The binder, a nanobody, covered a largely helical surface of the FeoC domain-containing HTH-type transcriptional regulator from Psychromonas. This surface mixed hydrophobic and charged side chains from the N-terminal helix, a later helical stretch and the loop that follows it.

Target sequence: MILKSIYEYLQQAGRVEESALLKHFHLRQAGLDALIAPLMRSGKVQKSVHQRGEQLPPIIYYSTTDKQQIPALTIV

Starting nanobody: DVQLVESGGGLVQPGGSLRLSCAASESIFRNNLMAWYRQGPGEQRELVAVIDSNGFTDYADSVKGRFTISRDNAKNMVYLLMSNLRPEDTAVYYCNRFDEEPWGQGTQVTVSS

Computed backbone of the complex, before any changes:
Amino acid sequence: MILKSIYEYLQQAGRVEESALLKHFHLRQAGLDALIAPLMRSGKVQKSVHQRGEQLPPIIYYSTTDKQQIPALTIV
Amino acid sequence: DVQLVESGGGLVQPGGSLRLSCAASESIFRNNLMAWYRQGPGEQRELVAVIDSNGFTDYADSVKGRFTISRDNAKNMVYLLMSNLRPEDTAVYYCNRFDEEPWGQGTQVTVSS
Repeated sequence: MILKSIYEYLQQAGRVEESALLKHFHLRQAGLDALIAPLMRSGKVQKSVHQRGEQLPPIIYYSTTDKQQIPALTIV
Repeated sequence: DVQLVESGGGLVQPGGSLRLSCAASESIFRNNLMAWYRQGPGEQRELVAVIDSNGFTDYADSVKGRFTISRDNAKNMVYLLMSNLRPEDTAVYYCNRFDEEPWGQGTQVTVSS
């Protein structure tokens, strides 16, 4: 099950560059986009973009989301 | 509260068919990647099938071509149509969000002659 394999790889590796995922799973861009979309849509995986300045293309990273909500510090 | 209710299990002959159902609360179901799992006697729980809110599906190799996952977003229902059942499909079947807890009671499927 390829979807499970991608999710488990990210759990183990932490934050991973898009290019590394393509190489590791032997995927073309369109293949990765199709497989990762359900994981992102369900909130299991997040995409991060690292801008390296004006003259360099950004680096795309994927990671699993923490189950921590962005701080809802409502303490009663 | 998180509620998941699996149903549709039973005793069936090899080669037979069953349709499992999962009723979920809207909060569990909406926009979530839903999954069926199973656990045989003395086995670890294994992922069987997934379906996302847009209808993307993926299956364990052991059930490809025999099982079909589907969902009804209007009713907050997930289904597993199991065809050409084998004795090794005997397990308690669980529905949940992908990689989430807690688990429901499950529904027992027994395949024997």

All structures and binding outcomes were computational predictions, and none was measured. Residues are numbered sequentially along each chain, not by an antibody scheme. Each variant carried one nanobody substitution and was compared with the incumbent, the best design at that point. A substitution was carried forward only if it improved on the incumbent.

## Variant 1: E100D

E100D was predicted to bind about as well as the starting design, which remained the incumbent. In CDR3, E100 had formed a salt bridge with target K44, which the shorter aspartate only grazed. Binder F98 also stopped resting against K44, while binder D99 gained a hydrogen bond to target Q11. That bond, or the retained negative charge, may have offset the losses.

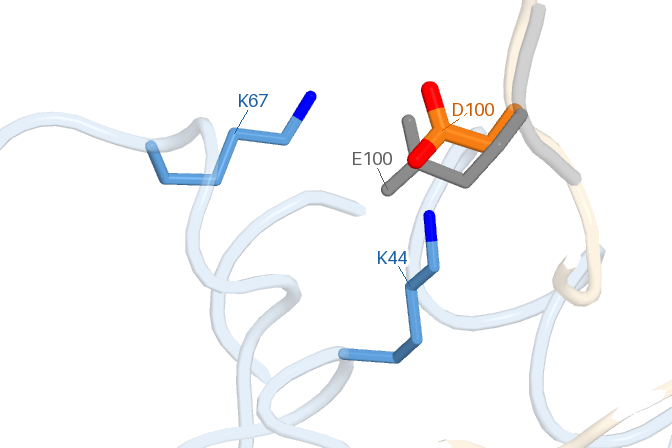
E100D with target K44 and K67, showing the old side chain in gray, the new one in orange and target residues in blue. The close-ups each come from a single predicted structure, whose polar contacts are dashed; some don't hold up in repeat predictions, and the text doesn't count them.

## Variant 2: D52S

D52S was predicted to bind far worse. D52, in CDR2, had lain against target P38 and formed a salt bridge with target R41. Serine is shorter and uncharged, and the variant could not be placed reliably on the target, suggesting that the charge pair helped anchor the loop.

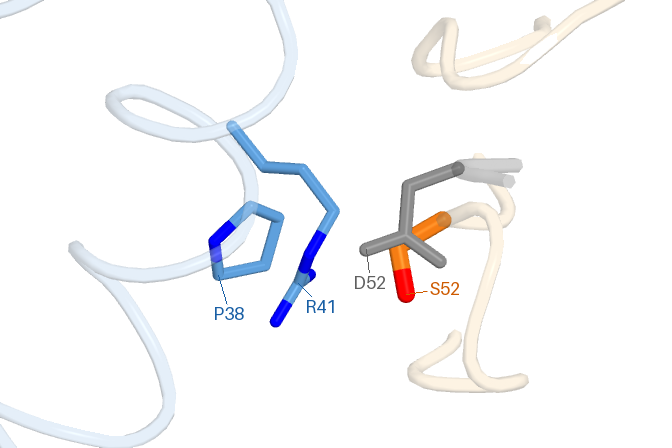
D52S with target P38 and R41.

## Variant 3: L33T

Predicted binding was far worse with L33T, and no dependable complex emerged. The CDR1 leucine had made only glancing contact with target L3, L39 and S42. Those contacts hardly explained so large an effect, although a smaller, more polar threonine may have left this mostly hydrophobic patch poorly covered.

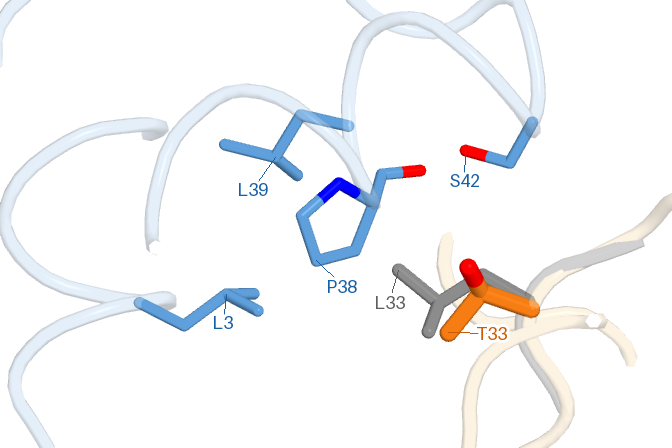
L33T laid onto the earlier design's pose, with target L3, P38, L39 and S42.

## Variant 4: L33I

L33I left predicted binding essentially unchanged and was not kept. Isoleucine sat against target P38, L39 and S42, where leucine had made only light contact, and binder F98 gained contact with target K4. The closer fit brought no advantage, but the contrast with threonine suggested that a leucine-sized aliphatic side chain suited the site.

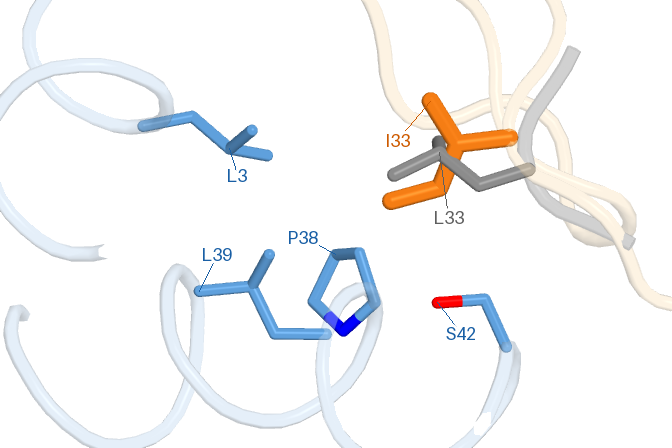
L33I with target L3, P38, L39 and S42.

## Variant 5: N54Q

The N54Q variant was predicted to bind better and became the incumbent. Both amides at this CDR2 position lay against target R41. Elsewhere, binder D99 gained a hydrogen bond to target Q11, and binder D58 lost one to the backbone of target L3. The longer glutamine may have fitted more comfortably along the arginine, but the contacts did not clearly account for the gain.

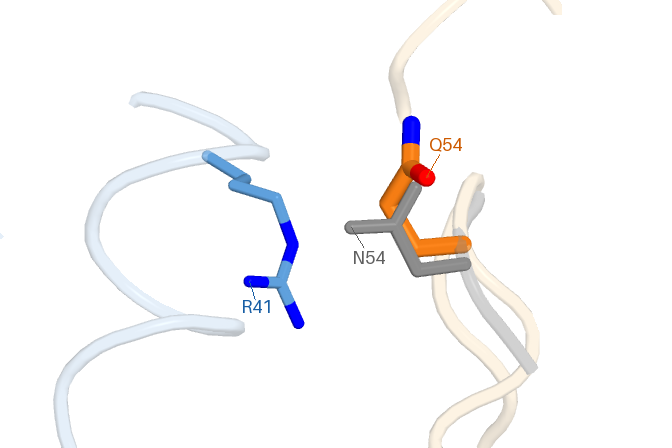
N54Q with target R41.

## Variant 6: L33Y

With L33Y, the nanobody was predicted to bind far worse and had no reliable placement. Leucine had only brushed target L3, L39 and S42, yet the space probably could not accept an aromatic ring. Together with the threonine and isoleucine results, this pointed to a narrow preference in size and polarity.

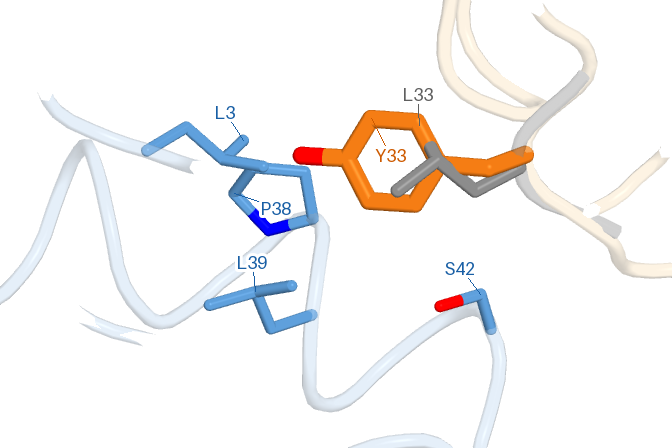
L33Y laid onto the earlier design's pose, with target L3, P38, L39 and S42.

## Variant 7: D52H

D52H was predicted to bind far worse than the incumbent, and its position on the target was uncertain. Histidine is bulkier than aspartate and lacks its negative charge, so it could not reproduce the salt bridge to target R41 and may have crowded target P38. As with serine, polarity alone appeared insufficient.

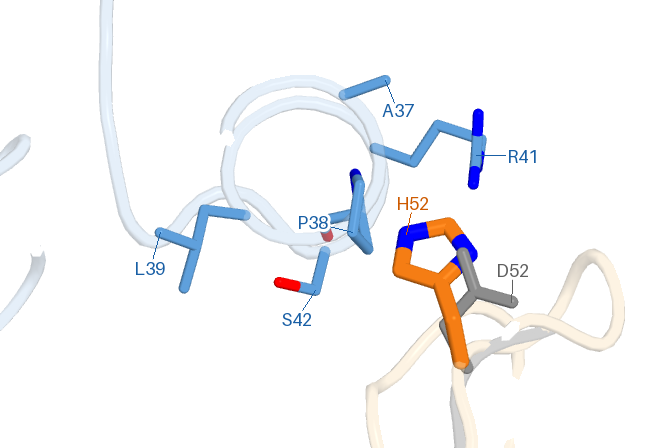
D52H laid onto the earlier design's pose, with target A37, P38, L39, R41 and S42.

## Variant 8: N32F

N32F made predicted binding far worse, leaving no credible bound arrangement. N32, in CDR1, had only skimmed target S42, so lost contacts did not explain the result. A large nonpolar ring may have disturbed the loop or been ill suited to this polar edge of the site.

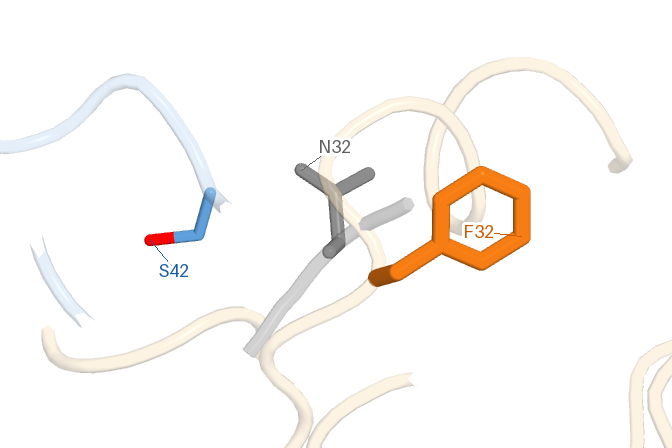
N32F with target S42.

## Variant 9: F56T

The nanobody carrying F56T was predicted to bind far worse and could not be positioned with confidence. In the incumbent, this CDR2 phenylalanine rested on target L3 and P38, spanning two helical segments. Threonine was probably too small and polar to cover that hydrophobic surface.

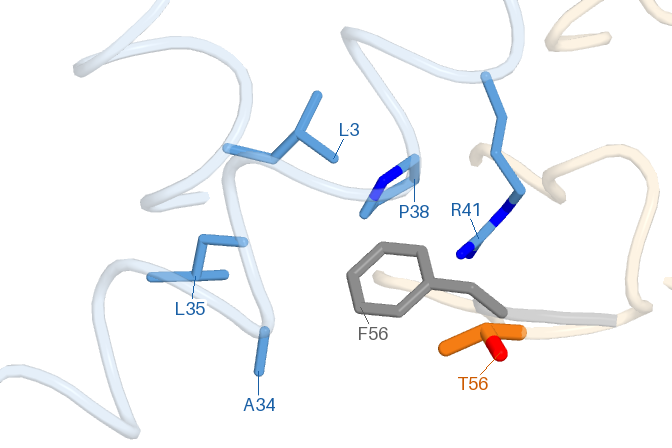
F56T laid onto the earlier design's pose, with target L3, A34, L35, P38 and R41.

## Variant 10: D99W

D99W was predicted to bind better and joined N54Q in the new incumbent. The CDR3 aspartate had contacted target Y7 and hydrogen-bonded to Y7 and Q11. Tryptophan gave up the Y7 hydrogen bond but kept one to Q11, and spread across target K4, Y7, E8, Q11 and I75. Its broad ring, which also carries a hydrogen-bond donor, plausibly suited this partly polar helix face.

Binder D58 also gained contact with target L3 and hydrogen bonds to the backbone of I2 and L3, while the side chain of binder F98 lost contact with target L3 and K44.

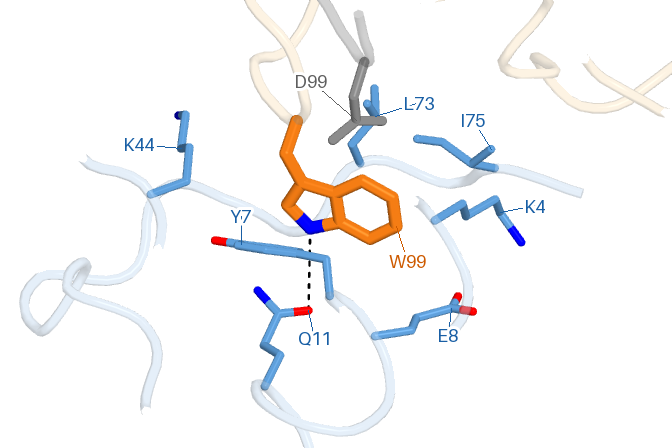
D99W with target K4, Y7, E8, Q11, K44, L73 and I75.

## Variant 11: Q54D

Q54D was predicted to bind far worse, so glutamine stayed. Aspartate kept the contact with target R41 and added a salt bridge to it, while binder F98 and E100 gained contact with target L3 and K44, respectively. These gains did not explain the outcome. One possibility is that a second carboxylate near binder D52 repelled it or competed for R41, a cost that neither asparagine nor glutamine would incur.

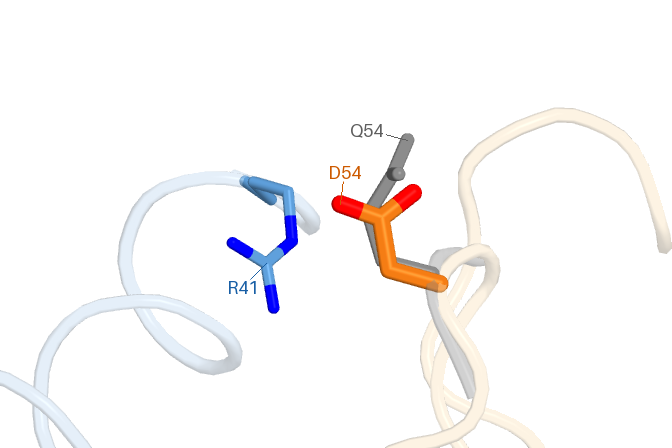
Q54D with target R41.

## Variant 12: D52I

D52I, too, was predicted to bind far worse, without a trustworthy model of the complex. Isoleucine could in principle lie against target P38, but could not pair with the charge of R41. Small polar, aromatic and aliphatic replacements had now all fared similarly, which implicated the lost carboxylate.

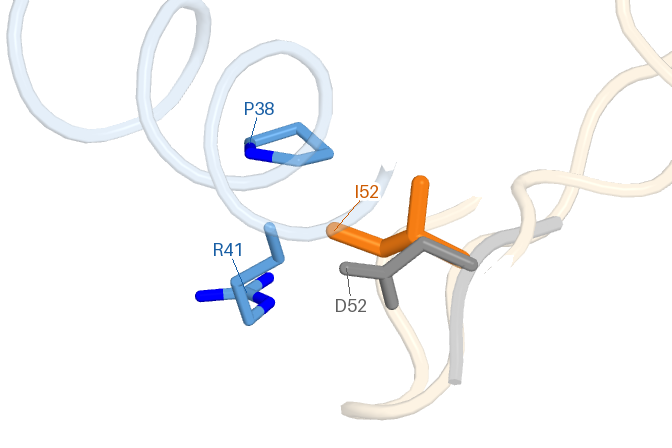
D52I laid onto the earlier design's pose, with target P38 and R41.

## Variant 13: N32Y

N32Y was predicted to bind worse. Like asparagine, tyrosine made only marginal contact with target S42, so the contacts gave no reason for the decline. Both aromatic residues tried here were unfavorable, perhaps because of their bulk. Tyrosine's hydroxyl may have softened the penalty, although the two were tested in different incumbents.

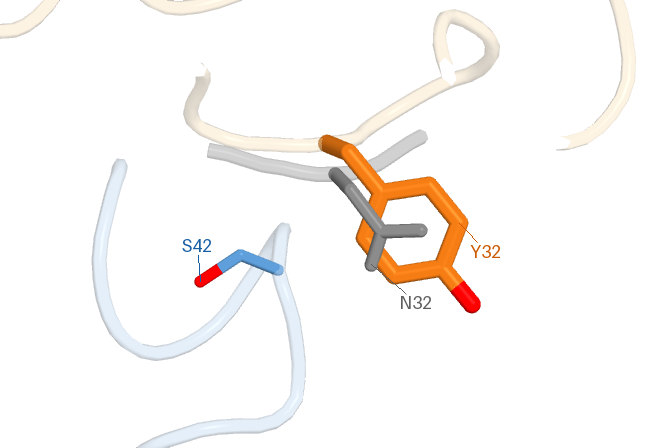
N32Y with target S42.

## Variant 14: F98I

Predicted binding became far worse with F98I. In CDR3, F98 had rested against target Y7 and L39 and made a backbone hydrogen bond to target K44. Isoleucine kept that bond and touched K44, but lost Y7 and L39. Binder W99 gained target L39 and K44 while losing its E8 contact and Q11 hydrogen bond, and binder D58 lost side-chain contact with target L3. The phenyl ring thus appeared both to fill a hydrophobic site and to position its neighbor.

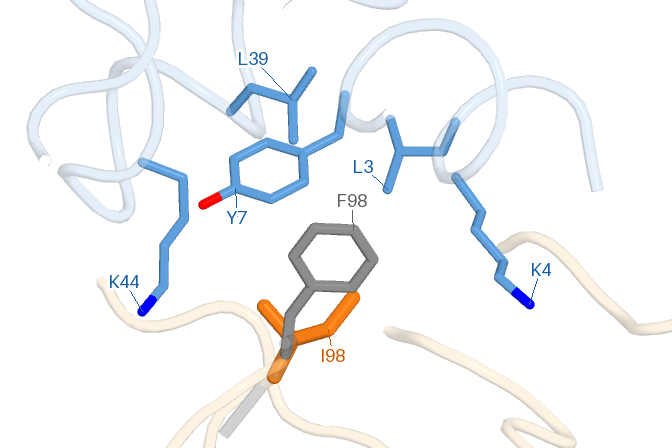
F98I with target L3, K4, Y7, L39 and K44.

## Variant 15: E100A

The E100A variant was predicted to bind far worse. Alanine lost the salt bridge and scarcely reached target K44. Binder D58 lost its hydrogen bond to target I2 and its side-chain contact with L3. New contacts from binder F98 to target L3 and K4, and a backbone hydrogen bond from binder W99 to K44, did not compensate. Since aspartate had been tolerated in the starting design, negative charge near K44 may have mattered more than a close salt bridge.

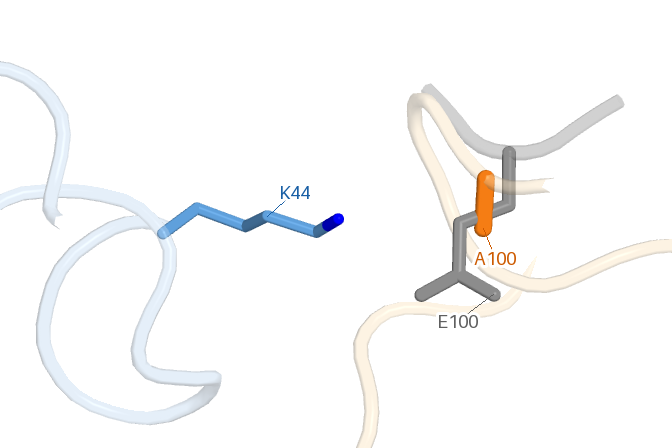
E100A with target K44.

## Variant 16: D58Y

With D58Y, binding was predicted to be far worse. Tyrosine preserved this CDR2 position's contacts with target M1 and L3, but not its hydrogen bonds to the backbone of I2 and L3. Binder F56 came away from target L3, L35 and P38, while binder L33 settled against P38, L39 and S42. A compact carboxylate is well suited to the exposed backbone amides at the start of a helix, and the ring probably removed that interaction while displacing F56.

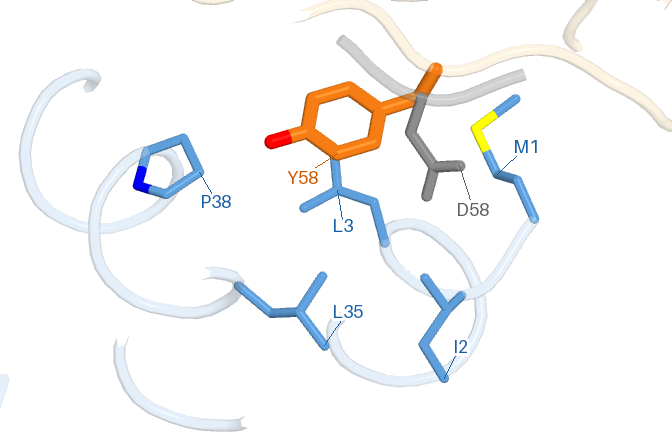
D58Y with target M1, I2, L3, L35 and P38.

## Variant 17: F56Y

F56Y was predicted to bind worse than the incumbent. Tyrosine retained contact with target L3 and P38 but lost L35, while binder F98 gained target L3. The added hydroxyl was probably unwelcome on this nonpolar patch, although keeping the ring appeared less costly than the earlier change to threonine.

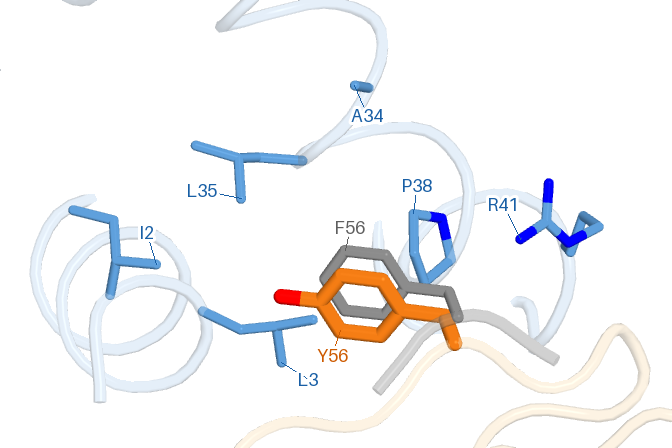
F56Y with target I2, L3, A34, L35, P38 and R41.

## Variant 18: F98H

F98H was predicted to bind far worse and yielded no convincing complex. Histidine kept a flat ring, but a smaller and more polar one that probably matched target Y7 and L39 poorly. Alongside F98I, this suggested that the site needed both ring shape and hydrophobicity.

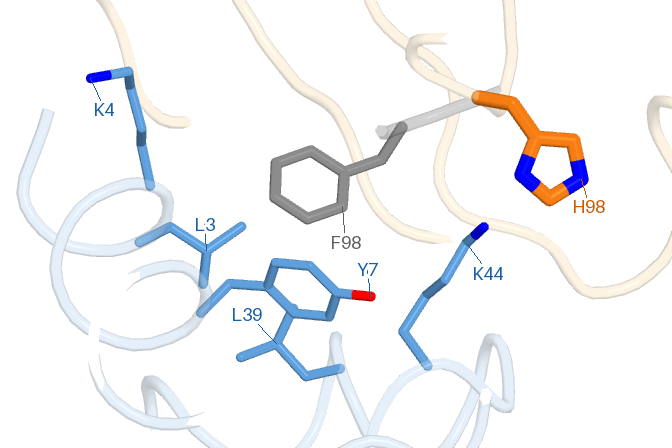
F98H laid onto the earlier design's pose, with target L3, K4, Y7, L39 and K44.

## The resulting design

The best design overall was N54Q/D99W. It was predicted to bind far better than the starting nanobody, although its interface was modelled with only moderate confidence.

Final sequence: DVQLVESGGGLVQPGGSLRLSCAASESIFRNNLMAWYRQGPGEQRELVAVIDSQGFTDYADSVKGRFTISRDNAKNMVYLLMSNLRPEDTAVYYCNRFWEEPWGQGTQVTVSS

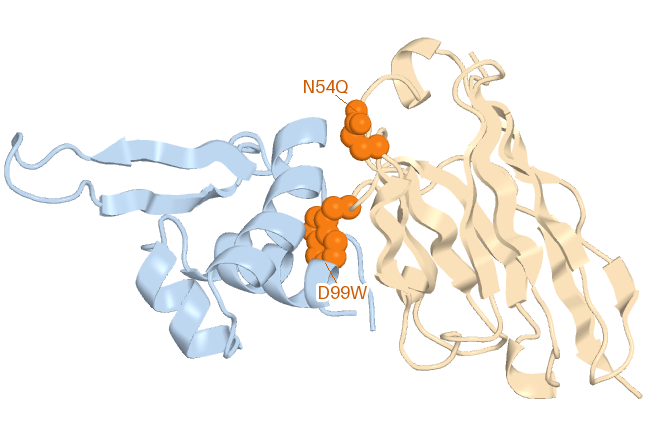
The whole final complex, with the target in pale blue, the binder in pale orange and the N54Q/D99W side chains as orange spheres.

## What the predictions favored

The predictions favored a hydrophobic center, with binder F56 on target L3, L35 and P38, and binder F98 on target Y7 and L39. Phenylalanine was the best residue tried at both positions. Nearby, binder position 33 accepted leucine or isoleucine, and tryptophan at 99 improved on aspartate along the target's N-terminal helix. Binder framework residues Y37, Q44, R45 and L47 also contacted the target's C-terminal tail, and L47 and V50 covered target M1, but these positions were not varied.

Around that center, the predictions favored acidic binder residues at specific sites: D52 facing target R41, D58 at the backbone of target I2 and L3, and glutamate or aspartate at 100 near target K44. Binder position 54 did best with a neutral glutamine. The changes to avoid were removing those acids, adding another at 54, placing aromatic rings at 32 or 33, and making 33, 56 or 98 smaller or more polar.